The target is an SRPBCC family protein from Chloroflexota.

Target sequence: MGKLIHNTASCSVFTYALDVPVLRPLVLSFLTDISRMPEWASNIAKCTQISDGKLEEGSCFEVISSVMGKTLTHEVIIISLNPGFKYTVQSYSGPLPFRIEYNLQDSKKGTFISSKSEIDFSGLGPFISKIVEGFAKNQFEKDHQRLKELLESGI

Starting nanobody, numbered sequentially along the chain: QVQLQESGGGLVQAGGSLRLSCAGSGRTSSIKLMAWFRQAPGKEREFVSSISWESGFPVYRDSVKGRFTIARDNAANAVYLQMNSLKPEDTAVYYCAAPVRGSSSRYWGQGTQVTVSS

Folding the sequences together gives this model.
């Protein structure tokens, strides 16, 4: 019996909300264009779809990222893709288990985007976990500001 | 090629339990992940759960988290889905699947029907 426990009580949770002047389907199309993630997610160097073909629920991709000068590799799976409304991914391999959920709603301006990221830093030990968590919070906020700028400039 | 065969579906009352099995055969050494999908009548096929072959790390769709448990048996080339606290909304054909690295296709089983009566 395999036992890898992702306990949400031990995860760091980061949330953010944006209201952008872009139609909802276009926002989701940009978010699911995994090759463009490095343009706004600054810790990500490369995203490559593991299986070729259209991105759909169950699709997997490899994420190469950098945390505190160390290169990390995660494999992730799309667990929910409701066209125009929801996009959720979760890692199933890699040193820092994580889950990211985007929910989209129509707004008067265009689209209201809410995101939730859950990252389990506990494998780094209690001291390093707190340091990395603080950096991750700031980077999450900066990345979402960058995402907003890209969407507003006419992706 | 990999062949996948599901079993364990059936009719159960709401609140009941079922255990699905998926046995793999053929060239299974390339499998990195095994997954369960489901499709209800008139709806798109949706992801339910997956398990990493190497690490055993499970992933769940939010609507089943806490109720379903996925497990693997690498020696048997099998995965299992324990489904507890079943709801009528869980009624679907359940499919086992294995994505193949470097391929746009996925190996699929034939499916097993799960029907949850209220």
């Amino acid at each position: 019996m395999g036992k890898l426990i992702h306990n949400t009580a031990s995860c760091s949770v980061f949330t953010y909300a944006l209201d952008v002047p872009v139609l909802r389907p276009l926002v989701l199309s940009f978010l699911t264009d995994i090759s463009r993630m490095p343009e706004w997610a600054s810790n990500i160097a490369k995203c490559t779809q593991i299986s070729d073909g259209k991105l759909e629920e169950g699709s997997c991709f490899e994420v190469i990222s950098s945390v505190m000068g160390k290169t990390l590799t995660h494999e992730v799976i799309i667990i929910s893709l409701n066209p125009g409304f929801k996009y959720t991914v979760q890692s199933y391999s890699g040193p820092l288990p994580f889950r990211i959920e985007y929910n989209l709603q129509d707004s008067k301006k265009g689209t209201f985007i809410s995101s939730k990221s859950e990252i389990d830093f506990s494998g780094l030990g209690p001291f390093i976990s707190k340091i990395v968590e603080g950096f991750a919070k700031n980077q999450f906020e900066k990345d979402h500001q960058r995402l907003k700028e890209l969407l507003e400039s006419g992706i | 090629q990999v062949q996948l065969q599901e079993s364990g579906g059936g009719l159960v009352q709401a609140g009941g339990s079922l255990r699905l099995s998926c046995a793999g055969s053929g060239r299974t050494s390339s499998i990195k992940l095994m997954a369960w999908f489901r499709q209800a009548p008139g709806k798109e096929r949706e992801f339910v759960s997956s398990i990493s072959w190497e690490s055993g790390f499970p992933v769940y769709r939010d609507s089943v988290k806490g109720r379903f448990t996925i497990a693997r048996d690498n020696a048997a080339n099998a995965v299992y889905l324990q489904m507890n606290s079943l709801k009528p909304e869980d009624t679907a054909v359940y499919y086992c699947a294995a994505p193949v690295r470097g391929s746009s296709s996925r190996y699929w089983g034939q499916g097993t029907q799960v029907t949850v009566s209220s």

All the structures and binding outcomes here were estimated by computer, and none has been measured.

The first round put aspartate in place of the nanobody's Ser55, in CDR2, and lysine in place of Arg101, in CDR3. Ser55 had grazed the target's Tyr92, while Arg101 had packed on its Ile50 and formed a salt bridge with its Glu75. The variant was predicted to bind far less tightly than the starting design. Lysine kept the salt bridge but lost Ile50, aspartate only brushed the target's Ile5 and Pro97, and the whole nanobody shifted. Either mutation could have been responsible.

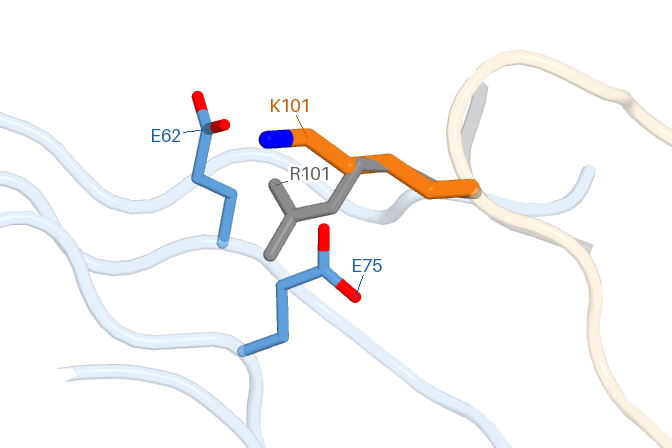
Lysine in place of Arg101 near the target's Glu62 and Glu75, with the designs superimposed, the old side chain gray, the new one orange and target residues blue. These views use one predicted model apiece and draw its polar contacts as dashes; some don't hold up in repeat predictions, and the text doesn't count them.

Round two tried alanine in place of Ser52 and asparagine in place of Ser55, two CDR2 residues that had lightly touched the target's Tyr92. Predicted affinity went up, making this the best design so far. Both new residues still skimmed Tyr92, and asparagine also reached the neighboring Ser93. Such faint contacts did not explain the gain or show which mutation mattered, and both were carried forward.

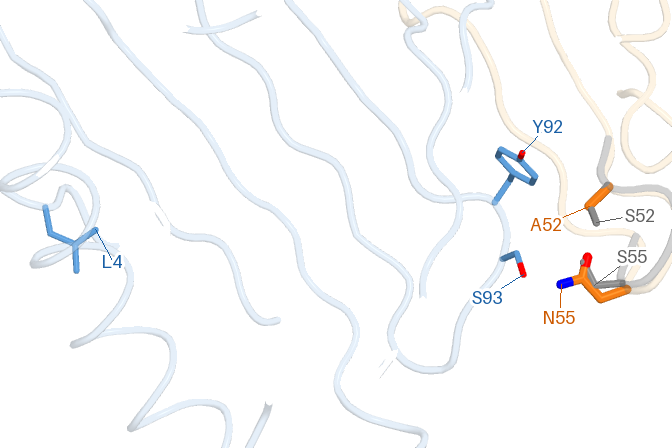
Alanine in place of Ser52 and asparagine in place of Ser55, with the target's Leu4, Tyr92 and Ser93.

Next came tryptophan in place of Arg106, a CDR3 residue that had hydrogen bonded to the backbone of the target's Gly58. The modelled interaction was greatly weakened. Tryptophan hardly touched Gly58, and the nanobody moved, breaking hydrogen bonds from its framework residues Phe47 and Arg61 to the target's Glu57 and Ile79. A rigid, bulky ring probably could not follow the path of arginine's flexible chain.

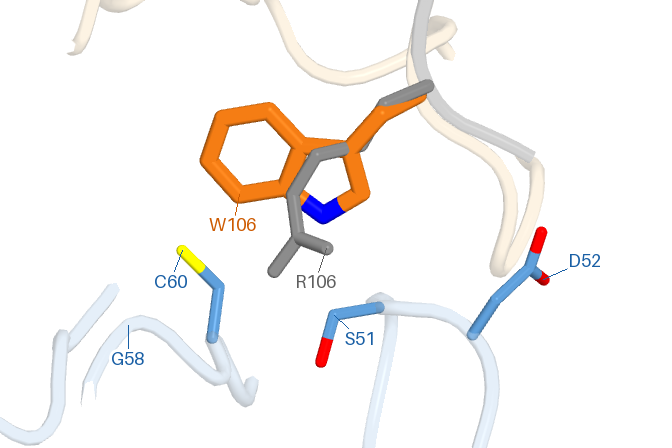
Tryptophan in place of Arg106, with the designs superimposed, beside the target's Ser51, Asp52, Gly58 and Cys60.

Round four put isoleucine in place of Arg101, which had rested on the target's Ile50 and paired with its Glu75. Honestly, the prediction looked like a big step backward. Isoleucine kept the packing on Ile50 but had no charge to offer Glu75. The lost salt bridge was the likely cost, although the first round had shown that keeping it was no guarantee.

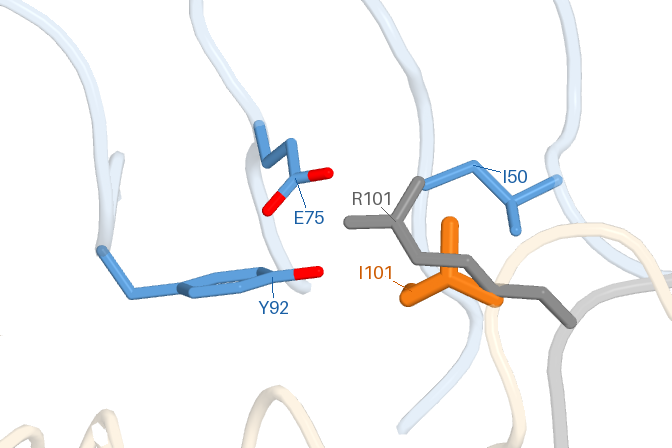
Isoleucine in place of Arg101, with the target's Ile50, Glu75 and Tyr92.

Round five tested asparagine in place of Ser103, in CDR3, whose backbone had hydrogen bonded to that of the target's Asp52. This variant was expected to bind about as well as the best design so far, and it was not kept. Asparagine made only glancing contact with Asp52, which suggested that this particular hydrogen bond was dispensable.

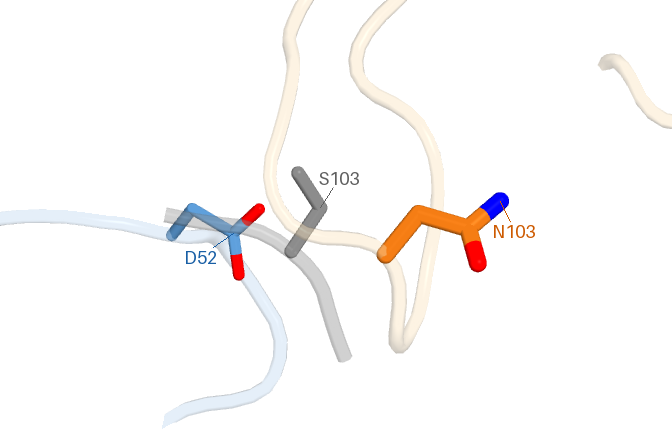
Asparagine in place of Ser103, with the target's Asp52.

In CDR1, round six put alanine in place of Leu33, which had packed against the target's Tyr92. Computed affinity fell sharply. The variant had no reliable predicted pose, so its contacts could not be read. Alanine's lone methyl group was presumably too small to cover the hydrophobic surface that leucine had buried.

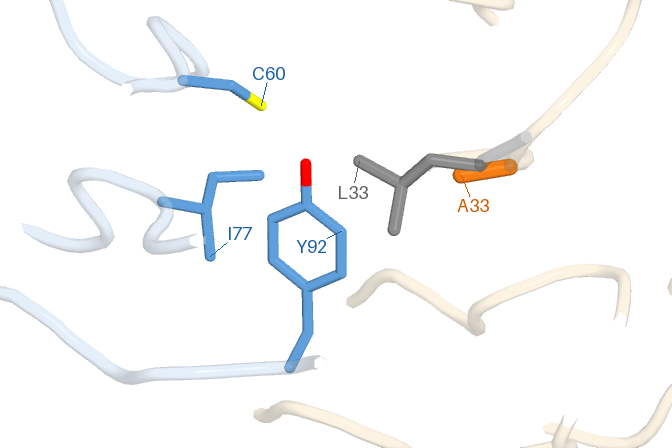
Alanine in place of Leu33, laid onto the earlier design's pose beside the target's Cys60, Ile77 and Tyr92.

Round seven introduced leucine in place of Pro99, a CDR3 residue with no consistent target contact. The predicted interaction was strengthened, and the mutation joined the best design so far. Leucine packed on the target's Cys60, while the nanobody's Ser104 gained packing on the target's Ser51 and hydrogen bonds to its Asp52. The new hydrophobic contact probably helped, and removing proline's backbone constraint may have let the loop settle.

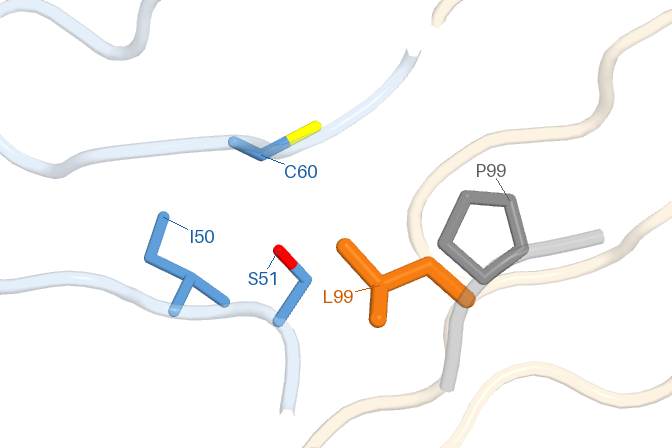
Leucine in place of Pro99, with the target's Ile50, Ser51 and Cys60.

Round eight put glutamate in place of Ser103, which by now had no lasting contact with the target. The prediction looked like a wash, and serine stayed. Glutamate just brushed the target's Ile50. With asparagine also making little difference, this side chain seemed to lie outside the working interface.

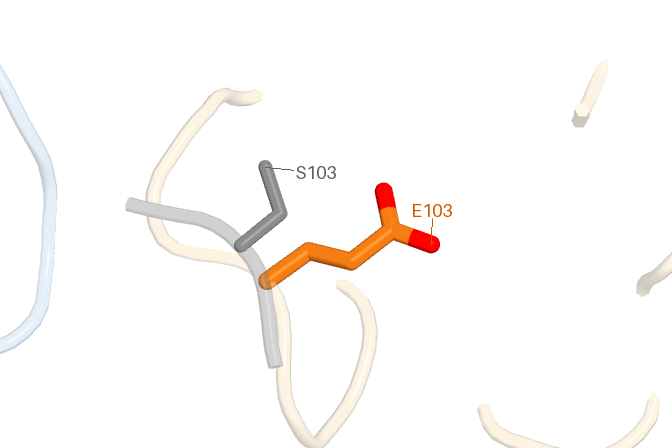
Glutamate in place of Ser103, with no target residue close enough to be drawn.

One position along, round nine tried leucine in place of Ser104. The serine had packed on the target's Ser51 and Asp52 and hydrogen bonded to Asp52, including backbone to backbone. The variant was predicted to bind less tightly than the best design so far. Leucine kept the backbone bond and packed on Ile50 and Asp52, but lost the other hydrogen bond and the Ser51 contact. A large, greasy side chain may have been a poor fit against this polar stretch of loop.

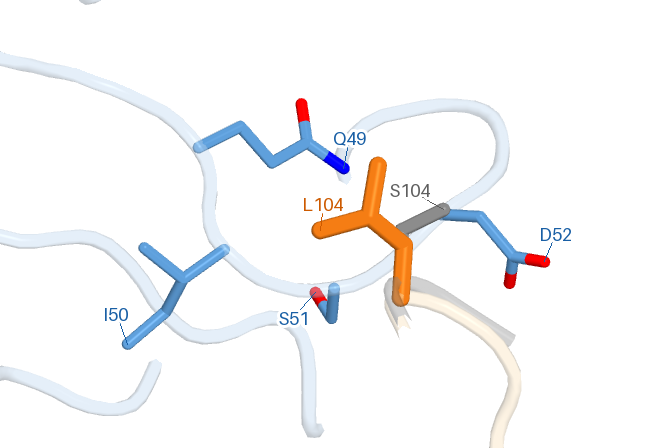
Leucine in place of Ser104, with the target's Gln49, Ile50, Ser51 and Asp52.

Round ten put tyrosine in place of Phe57, the CDR2 ring that had leaned on the target's Tyr92. Predicted affinity stayed about level, and phenylalanine was retained. Tyrosine packed on Tyr92 and also on the target's Pro97. Its hydroxyl found no hydrogen bond partner on the target, so it probably did much the same job as the old ring.

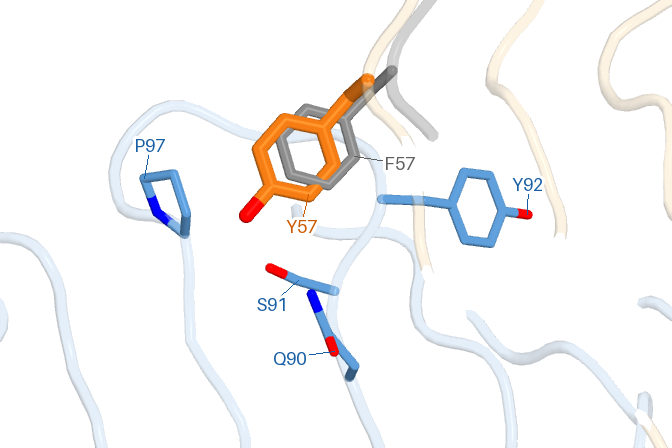
Tyrosine in place of Phe57, with the target's Gln90, Ser91, Tyr92 and Pro97.

Round eleven tested glycine in place of Ser104, which had sat against the target's Ser51 and hydrogen bonded to its Asp52. The modelled interaction was strengthened, and this became the best design so far. Glycine kept only the backbone bond to Asp52, but in CDR1, Lys32 gained packing on the target's Ile50 and Leu33 on its Ile77. Dropping the side chain may have let the nanobody nestle closer, which would also fit leucine's poorer showing here.

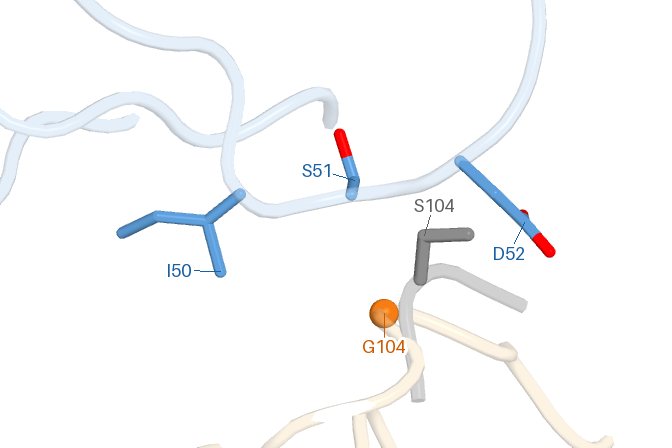
Glycine in place of Ser104, with the target's Ile50, Ser51 and Asp52.

Round twelve put histidine in place of Arg106, the hydrogen bond partner of the target's Gly58 backbone. In the prediction, this looked like a step backward. Histidine preserved that bond, but the nanobody's Lys32 came off the target's Ile50, and its Leu99 came off Ser51. The shorter side chain may have made the bond only at the expense of the fit nearby.

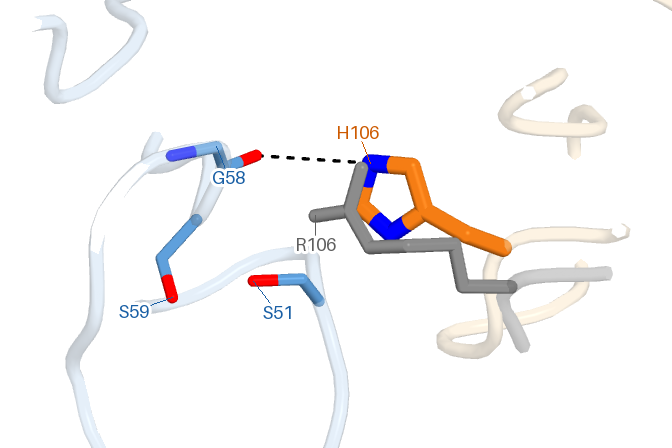
Histidine in place of Arg106, with the target's Ser51, Gly58 and Ser59.

Round thirteen combined valine in place of Leu33 with aspartate in place of Gly104. Leu33 had packed on the target's Ile77 and Tyr92, and Gly104 had bonded to the backbone of its Asp52. The variant was expected to bind less tightly than the best design so far. Valine reached only Tyr92, while aspartate lost the backbone bond and set its negative charge beside that of Asp52. A new salt bridge from Arg106 to the target's Glu56 apparently did not compensate. Reduced packing and charge repulsion were both plausible causes, and the round could not separate them.

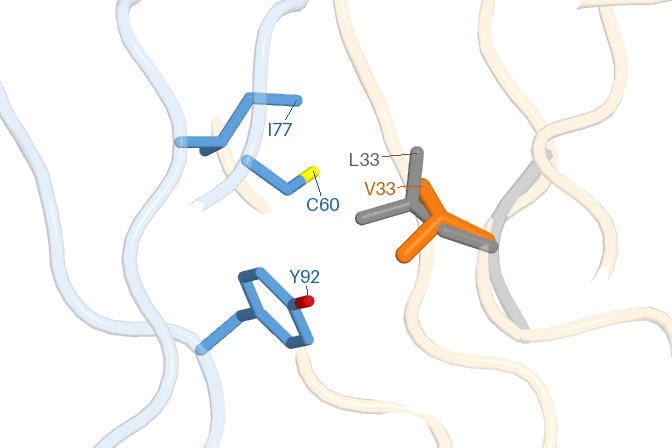
Valine in place of Leu33, with the target's Cys60, Ile77 and Tyr92.

In CDR2, round fourteen paired asparagine in place of Gly56 with threonine in place of Phe57. Gly56 had made no steady contact, and Phe57 had packed on the target's Tyr92. Computed affinity was roughly unchanged, and neither mutation was kept. Asparagine stayed clear of the target, while threonine still packed on Tyr92. At least in this pairing, the contact did not seem to need an aromatic ring.

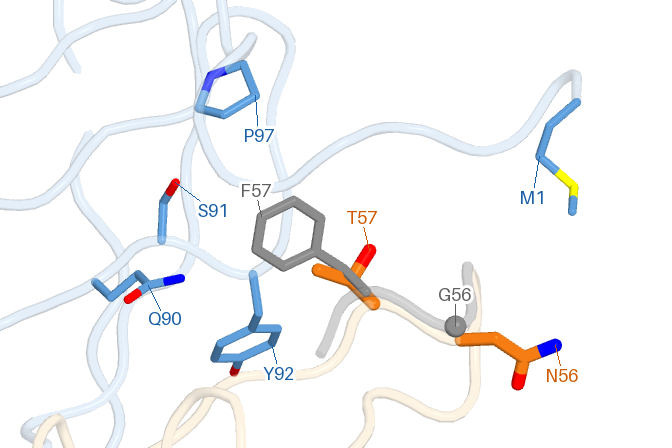
Asparagine in place of Gly56 and threonine in place of Phe57, with the target's Gln90, Ser91, Tyr92 and Pro97.

Round fifteen put leucine in place of Arg106, which had reached the backbone of the target's Gly58. The predicted interaction was much weakened. Leucine, whose side chain cannot hydrogen bond, made no steady contact. As with histidine, Lys32 and Leu99 lost their packing on the target's Ile50 and Ser51. Losing the Gly58 bond as well probably explained the larger drop.

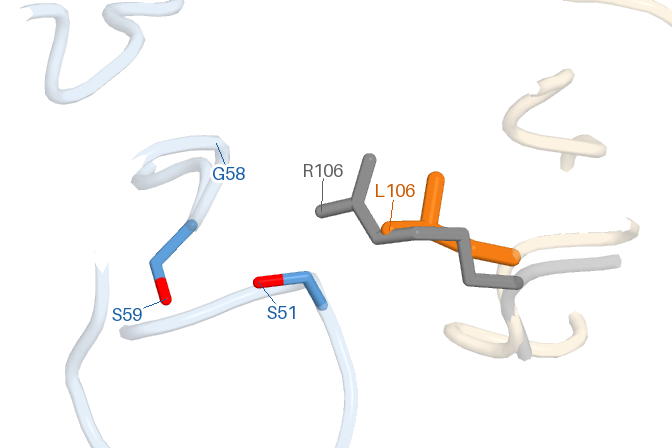
Leucine in place of Arg106, with the target's Ser51, Gly58 and Ser59.

Round sixteen tried isoleucine in place of Leu33, which had spanned the target's Ile77 and Tyr92. Honestly, the modelled result looked like a wash, and leucine stayed. Isoleucine held on to Tyr92 but not Ile77. Set beside the alanine result, this suggested that hydrophobic bulk against Tyr92 mattered more than exact shape.

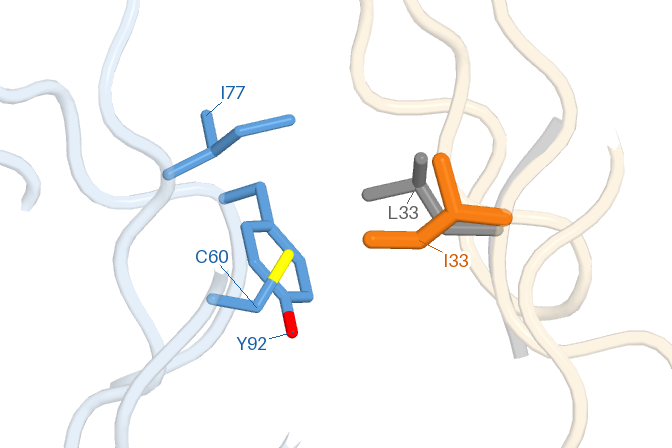
Isoleucine in place of Leu33, with the target's Cys60, Ile77 and Tyr92.

Round seventeen brought isoleucine in place of Phe57 and leucine in place of Pro58. Phe57 had rested on the target's Tyr92, while its CDR2 neighbor had no regular contact. The variant was predicted to bind less tightly than the best design so far. Isoleucine kept Tyr92, and both new residues packed along the target's N-terminal stretch from Gly2 to Ile5, with the backbones of the nanobody's Gly56 and Leu58 hydrogen bonding to Lys3. These added contacts did not explain the decline, though pinning down a possibly flexible chain end can carry a cost.

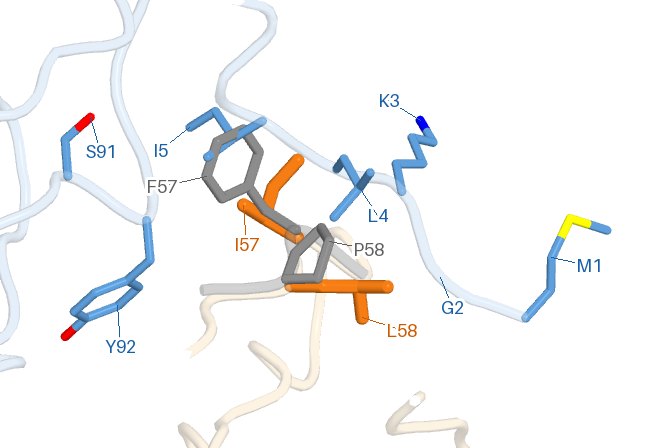
Isoleucine in place of Phe57 and leucine in place of Pro58, with the target's Met1 through Ile5, Ser91 and Tyr92.

Round eighteen put asparagine in place of Arg106, again the partner of the target's Gly58 backbone. Predicted affinity dropped steeply. Asparagine can donate hydrogen bonds, but it made no stable contact and was probably too short to reach. Of the replacements tried here, only histidine had kept the Gly58 bond, and it had suffered least.

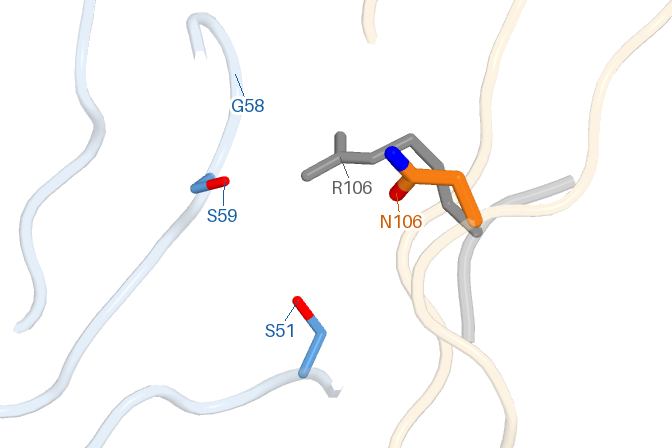
Asparagine in place of Arg106, with the target's Ser51, Gly58 and Ser59.

The best design overall came from round eleven, carrying alanine in place of Ser52, asparagine in place of Ser55, leucine in place of Pro99 and glycine in place of Ser104. It was predicted to bind far better than the starting nanobody, and its interface was modelled with confidence.

Final sequence: QVQLQESGGGLVQAGGSLRLSCAGSGRTSSIKLMAWFRQAPGKEREFVSSIAWENGFPVYRDSVKGRFTIARDNAANAVYLQMNSLKPEDTAVYYCAALVRGSGSRYWGQGTQVTVSS

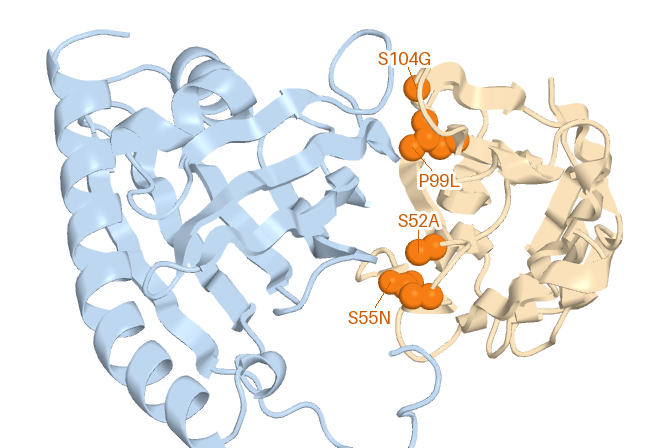
The whole final complex, with the target pale blue, the nanobody pale orange and the side chains that differ from the start as orange spheres.

On the target's strands, the predictions favored hydrophobic cover: leucine or isoleucine at nanobody position 33 against Tyr92, and leucine at 99 against Cys60. Position 57 also packed on Tyr92 but was more forgiving, and Asn55 ended up hydrogen bonded to that tyrosine's backbone. The nanobody's Phe37, Phe47 and Val59 covered the target's Gly58, Ile77, Ile79 and Gln90, while its Arg61 formed a salt bridge with the target's Glu57 and its Asp62 with Lys86 and Arg99. Those supporting residues were never varied.

In CDR3, the predictions favored arginine at 106, a long hydrogen bond donor that could reach the target's Gly58 backbone, and glycine at 104, backbone to backbone with the target's Asp52. They also favored keeping Arg101, although in the final model it was the nanobody's Lys32 that met the target's Ile50 and Glu75. Position 103 tolerated both polar replacements. The changes to avoid were shrinking Leu33 to alanine, replacing Arg106, removing the charge at 101, and putting bulk, or possibly a negative charge, at 104 beside the target's Asp52.